The target is a DUF1292 domain-containing protein from Vallitalea.

Target sequence: METIVFTFEETGEDVEFAILSSLEYEEETYLLAVEKDELELDDMTAYVLKAISLDGEDVIYEIVDDDDELLPVSEKLMDLVEDIDIDM

Starting nanobody, numbered sequentially along the chain: QVQLVESGGGSVQAGGSLRLSCAASGQTSSIATYGWFRQAPGKEREGVAALSRRLGSTYYADSVKGRFTVSLDNAKNTVYLQMNSLKPEDTALYYCAAISPIRIRGLRPESYDYWGQGTQVTVSA

Here is the predicted structure of the unmutated complex.
């Protein structure tokens, strides 16, 4: 399973995310991510991340916190989940 | 702050249907996940159904799959639990709950911050 380390801007805290799925939509890359430590639980904290390219070499991720931006991608991200048993 | 008020409970014979409502008020735009929970006398509170507003996903406990449906009316800030084919084992106090983060599955009561007072459902044989 692919993982990334995400740093929360507000606290500076690093969290390891497991990536459940990814989607290219309108030339943006979106990830559905969950906290790795929660993968074995009946309930997981999820985030939708958007990849932001910095001059073509580094990529940072931002949490998508806008319902209008989430609407076109959320169902597709959930449909693409392969590594865990999620019942839609 | 968010306030949740359940309604729609009552008594029904086995095989019947009820629809529970959960009216949410306050800072509801911050809520990403709603859940329905229940507690029968002498038992621990258990998850019944959860809905992620932001992902558009639902999840159900095995004991209610195919019989219960959770839904959300965003315009009214109201979450519903449609309960069909009710059994005496469904008798319990039903709670609505909410939390800001997106939750996948979402049947763990310890994860929820906001709770209603509950509405009683009684199913007689």
């Amino acid at each position: 399973m692919e993982t990334i380390v995400f740093t929360f801007e507000e606290t500076g805290e690093d969290v390891e995310f497991a990536i459940l799925s990814s989607l290219e939509y309108e030339e943006e890359t979106y990830l559905l991510a969950v906290e790795k430590d929660e993968l074995e639980l009946d309930d997981m904290t999820a985030y939708v991340l958007k990849a932001i390219s910095l001059d073509g070499e580094d990529v940072i991720y931002e949490i998508v916190d806008d319902d209008d931006e989430l609407l076109p991608v959320s169902e597709k991200l959930m449909d693409l989940v392969e590594d865990i048993d999620i019942d839609m | 702050q968010v306030q949740l008020v359940e309604s729609g409970g009552g008594s029904v014979q086995a095989g019947g249907s009820l629809r529970l409502s959960c009216a949410a008020s306050g800072q509801t735009s911050s809520i990403a996940t709603y859940g329905w929970f229940r507690q029968a006398p002498g038992k621990e509170r258990e998850g019944v159904a959860a809905l992620s507003r932001r992902l558009g996903s639902t999840y159900y406990a095995d004991s209610v799959k195919g019989r219960f449906t959770v839904s959300l009316d965003n315009a009214k800030n109201t979450v519903y639990l449609q309960m069909n084919s009710l059994k005496p084992e469904d008798t319990a106090l039903y709670y609505c709950a909410a939390i800001s983060p997106i939750r996948i599955r979402g049947l763990r009561p310890e994860s929820y911050d906001y709770w209603g007072q509950g509405t009683q459902v009684t199913v007689s044989a």

All structures and outcomes here are computed predictions, not measurements.

The first candidate, I102F/I104Y in the binder's CDR3, is far inferior by the score to the starting design, our initial reference. There, I102 and I104 make backbone hydrogen bonds with target A46 and M44, respectively, and pack against those residues. With the aromatic pair, no reliable complex is predicted. The rings may be too bulky for this close backbone pairing, though either could be responsible.

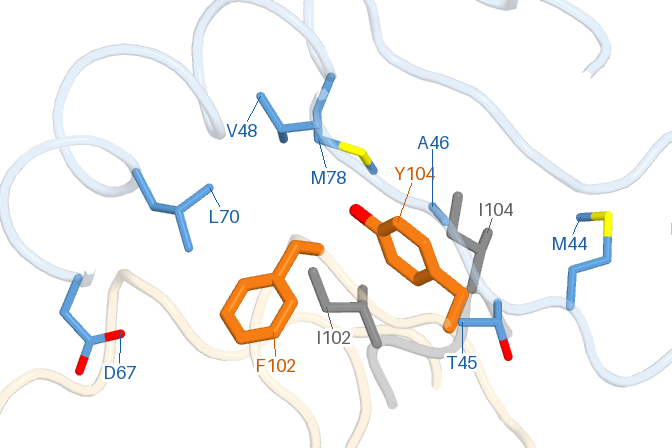
I102F/I104Y near target M44, A46 and M78, with old side chains in gray, new ones in orange and target residues in blue. In every panel, a dashed line is a polar contact in that particular model; the text follows the consensus of the predictions, so the two can differ.

R54L/L55K, in CDR2, is expected to hurt greatly. Binder R54 forms salt bridges with target D65 and D67, while L55 rests against target L32 and M78. The candidate cannot be placed with confidence, plausibly because it removes a charge beside acids and introduces one at a hydrophobic patch.

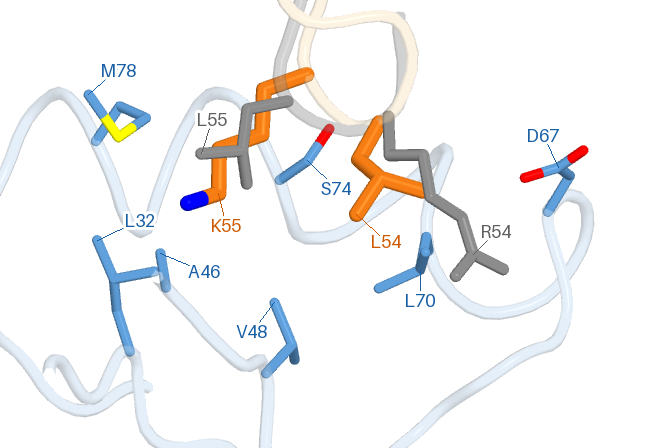
R54L/L55K laid onto the earlier design's pose, near target L32, D67, L70 and M78.

R53K, also in CDR2, is inferior by the score. Binder R53 makes a salt bridge with target D67, and although lysine keeps the charge, the binding mode becomes uncertain. Arginine's longer reach and broad hydrogen-bonding group may matter here.

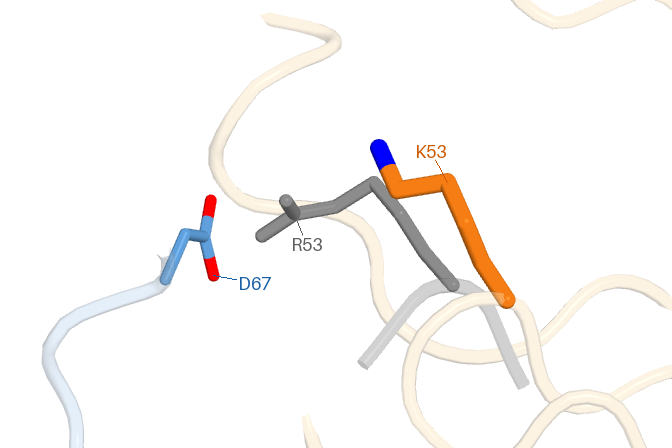
R53K beside target D67.

In CDR3, R103S/L107R is expected to hurt badly. Binder R103 lies along target D43, M44 and T45, with a salt bridge to D43 and a hydrogen bond to T45, whereas L107 only grazes target D42 and D43. No convincing complex emerges for the candidate. Serine is probably too short to replace arginine's contacts, but its effect cannot be separated from that of L107R.

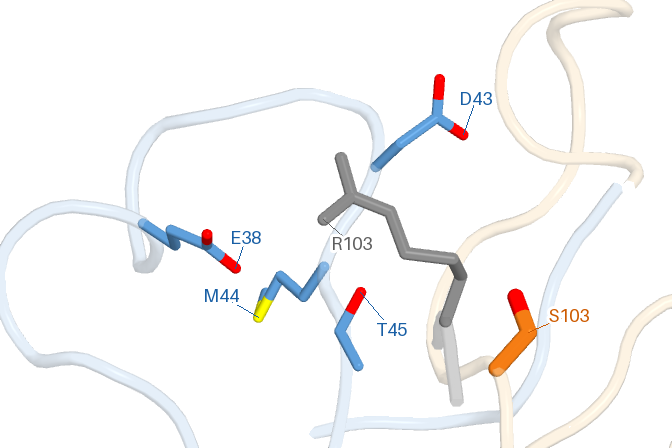
R103S with target E38, D43, M44 and T45.

R54Y/P101Q, spanning CDR2 and CDR3, is far superior by the score and becomes the reference. Binder Y54 gives up arginine's salt bridges but hydrogen-bonds to target D67, packs against D67, L70 and L71, and makes a backbone hydrogen bond with E75. A ring with a polar tip seems well suited to this helical surface, where leucines adjoin an acid. Binder Q101 brushes target T45, as proline does, and also Y47. The contacts point toward tyrosine, although this pair alone cannot assign the credit.

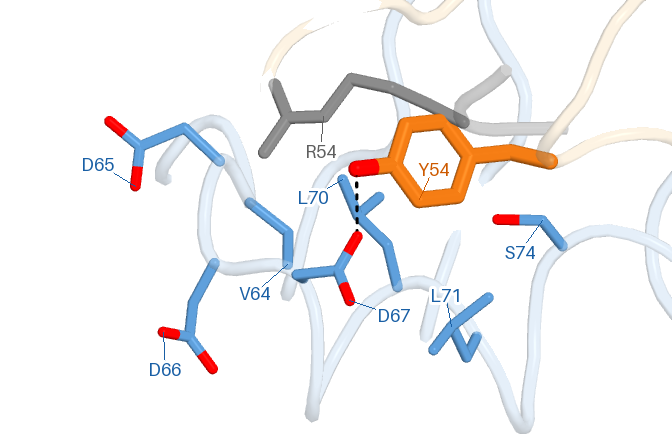
R54Y near target D65, D67, L70 and L71.

Y54V/G106A is expected to hurt severely. In the reference, the binder's Y54 covers the target leucines, and G106 in CDR3 makes a backbone hydrogen bond with target D42. The candidate has no dependable placement. Valine lacks tyrosine's reach and hydroxyl, and alanine may restrict a loop shape that glycine allows.

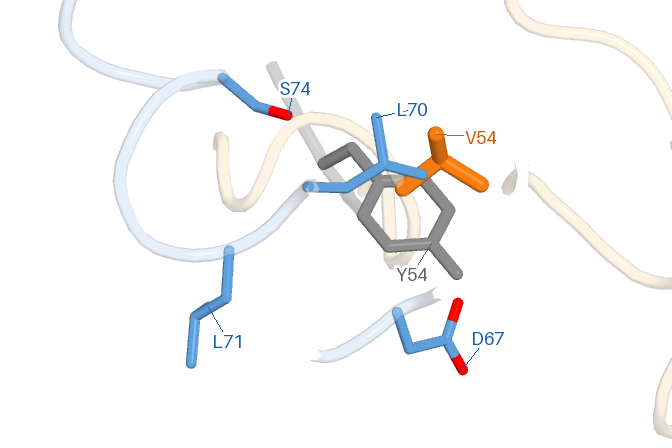
Y54V with target D67, L70, L71 and S74.

By the score, the CDR3 substitution I104F is far inferior. Phenylalanine keeps isoleucine's backbone bond to target M44 and its packing against M44 and A46, and also reaches L20, V34 and M78. However, binder R105 and L107 lose hydrogen bonds to the backbone of target L39 and D42, while R108 gains one to D43. The ring may displace the neighboring loop, so extra hydrophobic contact need not mean a better fit.

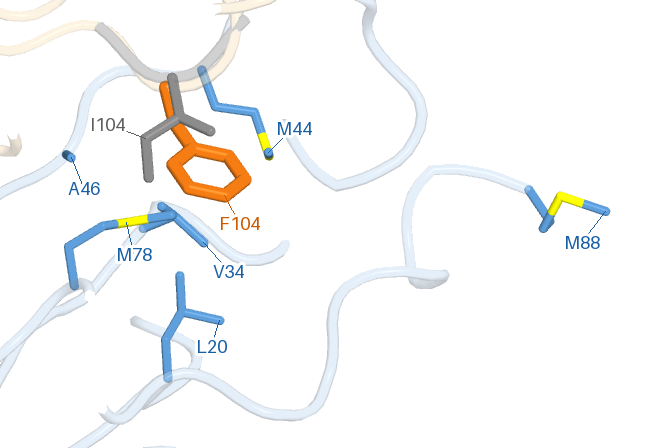
I104F among target L20, V34, M44, A46 and M78.

Y54N is expected to hurt substantially. Tyrosine's contacts with target D67, L70, L71 and E75 give way to a backbone hydrogen bond with S74, and binder L55 loses touch with target L32. A small polar group apparently cannot stand in for the ring.

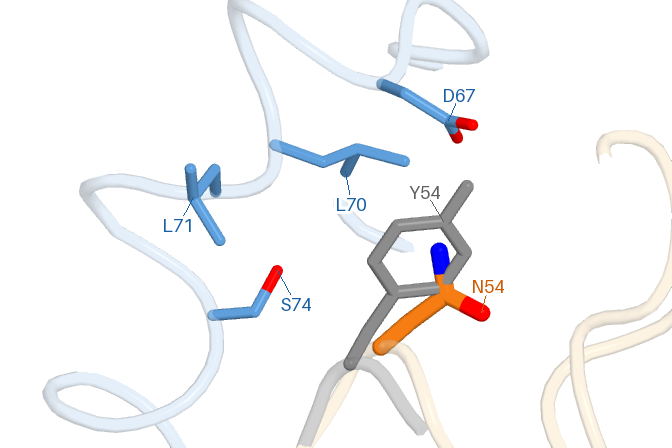
Y54N beside target D67, L70, L71 and S74.

S57R/S111D is expected to help, and both substitutions are carried forward. In CDR2, R57 retains serine's contact with target M78 and adds a salt bridge to D79. In CDR3, D111 exchanges a hydrogen bond to target D43 for a like charge close to it, while binder R105 and G106 gain contacts with D43. The new salt bridge may outweigh the repulsion, but neither substitution is tested alone here.

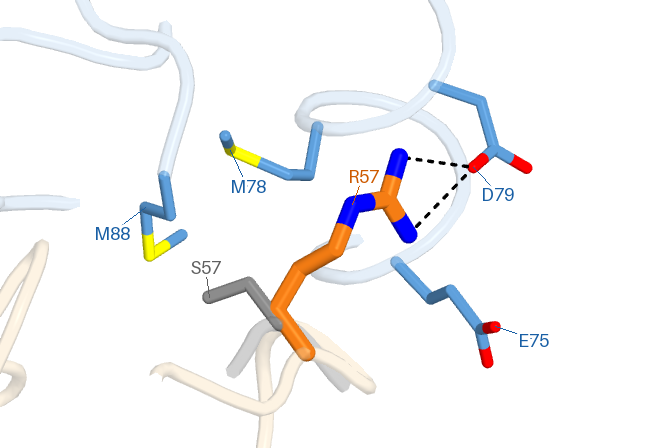
S57R near target E75, M78 and D79.

Against this new reference, L55G/R105H is far inferior by the score. Binder L55 packs against target S74 and M78, whereas glycine merely skims E75, and the neighboring Y54 loses its backbone bond to E75. In CDR3, H105 keeps contact with target D42 and reaches D85 and I86, but drops arginine's contacts with D43. Lost packing, reduced positive charge or both could account for the result.

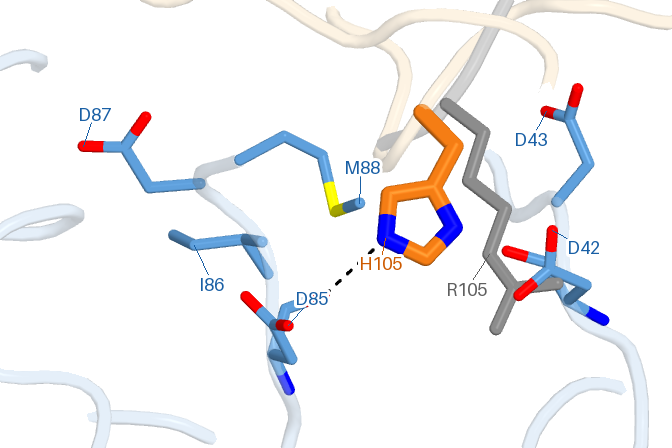
R105H with target D42, D43, D85 and I86.

I102L, in CDR3, is expected to hurt a great deal. Leucine makes the same backbone hydrogen bond and packing contact with target A46 as isoleucine, so the contacts do not explain the outcome. One possibility is that isoleucine's beta-branching better supports an extended backbone.

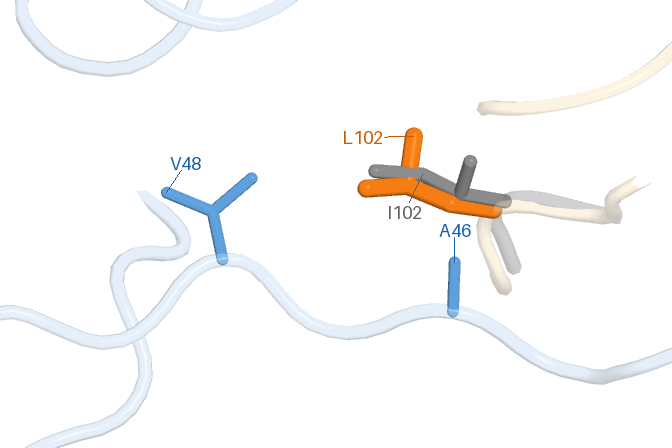
I102L beside target A46 and V48.

Y54R/R57S returns two CDR2 positions to their starting residues and is far inferior by the score. Binder R54 forms a salt bridge with target D67 and touches L70, but lacks tyrosine's contacts with L71 and E75. Binder S57 has no salt bridge to target D79 and only faint contact with M78 and M88. Both changes plausibly loosen the modelled hold on the helix.

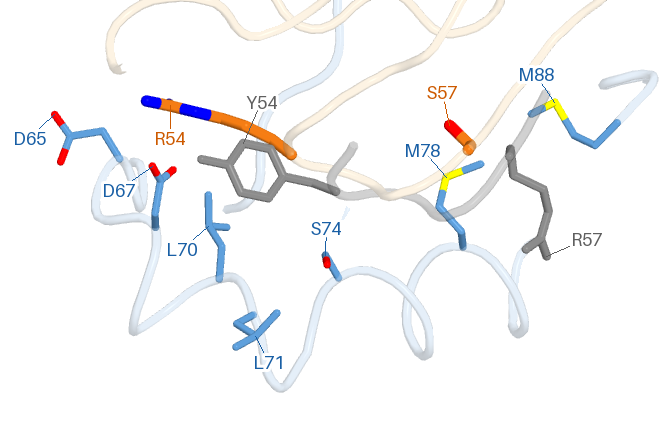
Y54R/R57S near target D67, L70, L71 and M78.

R103M, in CDR3, is superior by the score and joins the reference. By this stage, binder R103 offers only a hydrogen bond to target T45, whereas methionine packs against M44 and T45. Elsewhere, binder R57 and R105 gain salt bridges to target E75 and D43, respectively. A flexible nonpolar chain appears to suit this spot, perhaps leaving D43 free to pair with R105.

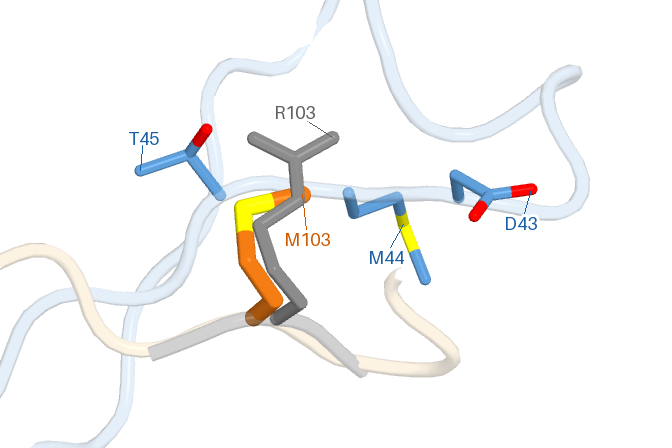
R103M with target D43, M44 and T45.

R57N is expected to hurt markedly. In the current reference, binder R57 forms salt bridges with target E75, D79 and E82 while lying against M78. Asparagine keeps only the M78 contact. This single substitution supports the inference that the acidic face of the helix favors a long, positive side chain.

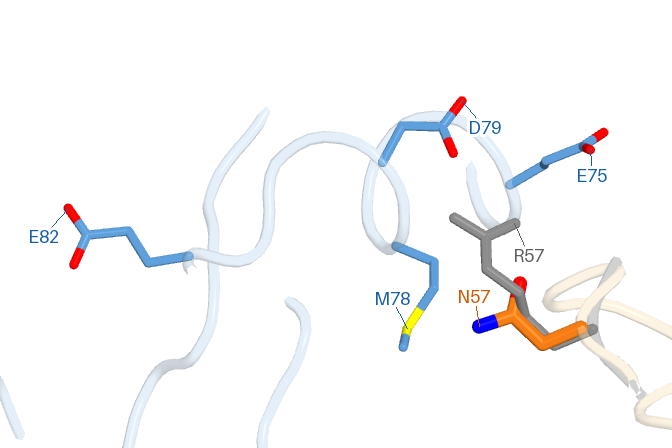
R57N facing target E75, M78, D79 and E82.

On its own, Y54R is inferior by the score. Arginine packs against target L70 and L71, forms a salt bridge with D67 and hydrogen-bonds to the backbone of D65, while its own backbone bonds to S74 instead of E75. Its long chain may partly mimic the ring's packing, which would explain a smaller penalty than with asparagine.

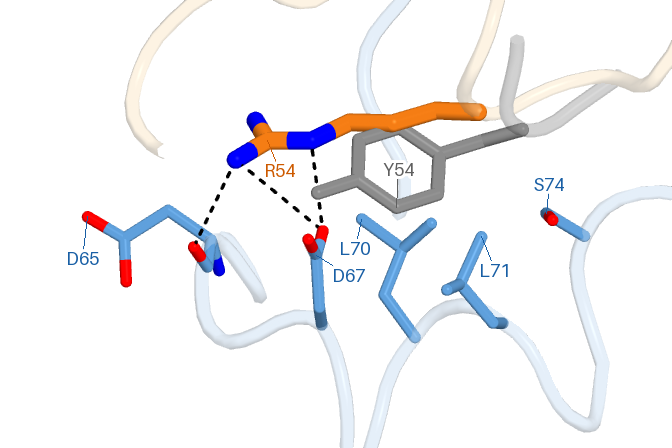
Y54R near target D65, D67, L70, L71 and S74.

The candidate L55V/G106D is expected to hurt heavily. In the reference, binder L55 sits against target S74 and M78, and the backbone of G106 hydrogen-bonds to target D43. After the substitutions, the prediction settles on no trustworthy arrangement. Valine may fall short of the helix, while aspartate brings bulk and negative charge to an acidic target loop.

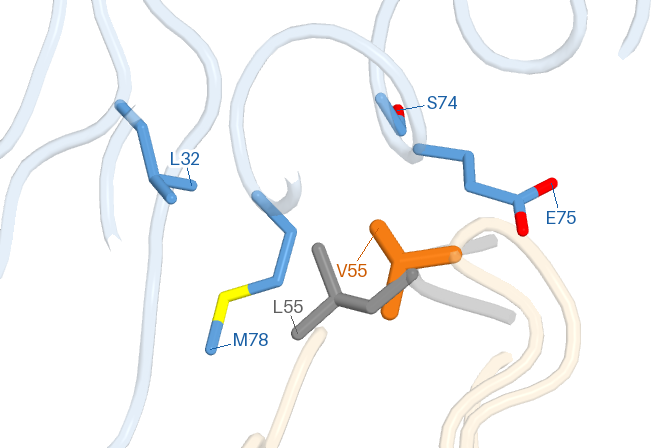
L55V laid onto the earlier design's pose, near target L32, S74, E75 and M78.

L55F/R57S, both in CDR2, is far inferior by the score. Binder F55 keeps leucine's contacts with target S74 and M78 and adds L32. However, S57 makes no consistent contact in place of arginine's salt bridges, and binder R105 loses its salt bridge to target D43. Given the R57N result, losing arginine is a likely cause, and the effect of phenylalanine alone remains unknown.

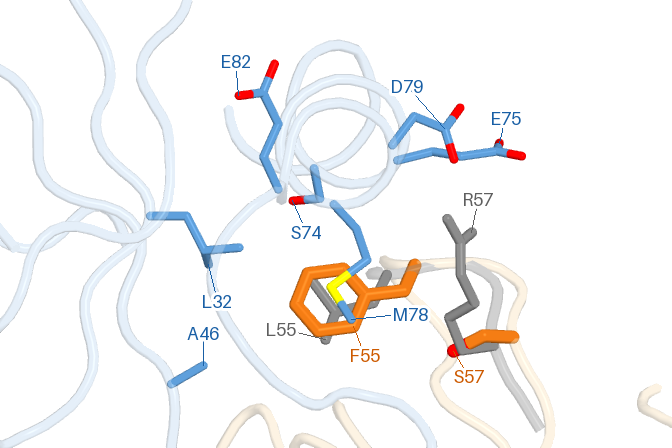
L55F/R57S with target L32, S74, E75, M78, D79 and E82.

The best design overall carries R54Y/S57R/P101Q/R103M/S111D and is far superior to the starting design by the score, with a confidently predicted interface.

Its sequence is: QVQLVESGGGSVQAGGSLRLSCAASGQTSSIATYGWFRQAPGKEREGVAALSRYLGRTYYADSVKGRFTVSLDNAKNTVYLQMNSLKPEDTALYYCAAISQIMIRGLRPEDYDYWGQGTQVTVSA

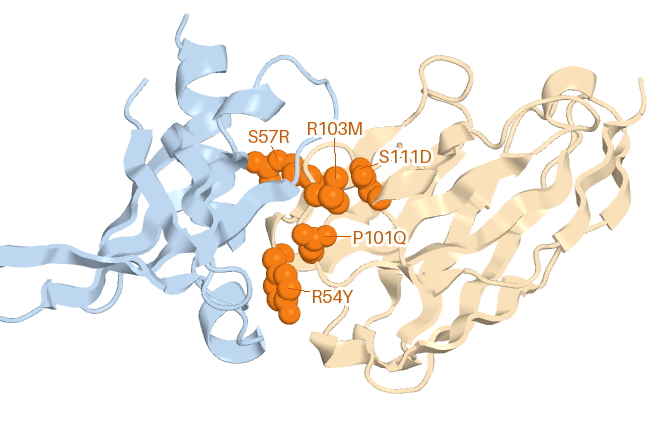
The whole final complex, with the target in pale blue, the binder in pale orange and side chains that differ from the start as orange spheres.

For this target, the predictions favor a binder that lays CDR2 along the helical surface from D67 to E82 and runs CDR3 beside the loop and strand from D42 to A46. In CDR2, they prefer arginine at 53 to pair with target D67, tyrosine at 54 to cover L70 and L71 while hydrogen-bonding to D67, and arginine at 57 to meet E75, D79 and E82. Leucine at 55 supplies packing against target S74 and M78, though its replacements are tested only in pairs.

In CDR3, the predictions favor isoleucine at 102 and 104, where the backbone pairs with target A46 and M44, and methionine at 103 against M44 and T45. Binder residues 105 to 108 engage the acidic D42 and D43 loop, with arginine at 105 and glycine at 106 the best-supported choices, again on paired evidence. Binder Q101 and D111 are carried along without a demonstrated benefit of their own.

The changes to avoid, on these predictions, are aromatic bulk at 104, small side chains at 54 and loss of the positive charge at 57. Even conservative swaps such as R53K and I102L are expected to hurt. Nor does an acidic target call for arginine everywhere: at 54 and 103, uncharged side chains that pack well are superior by the score.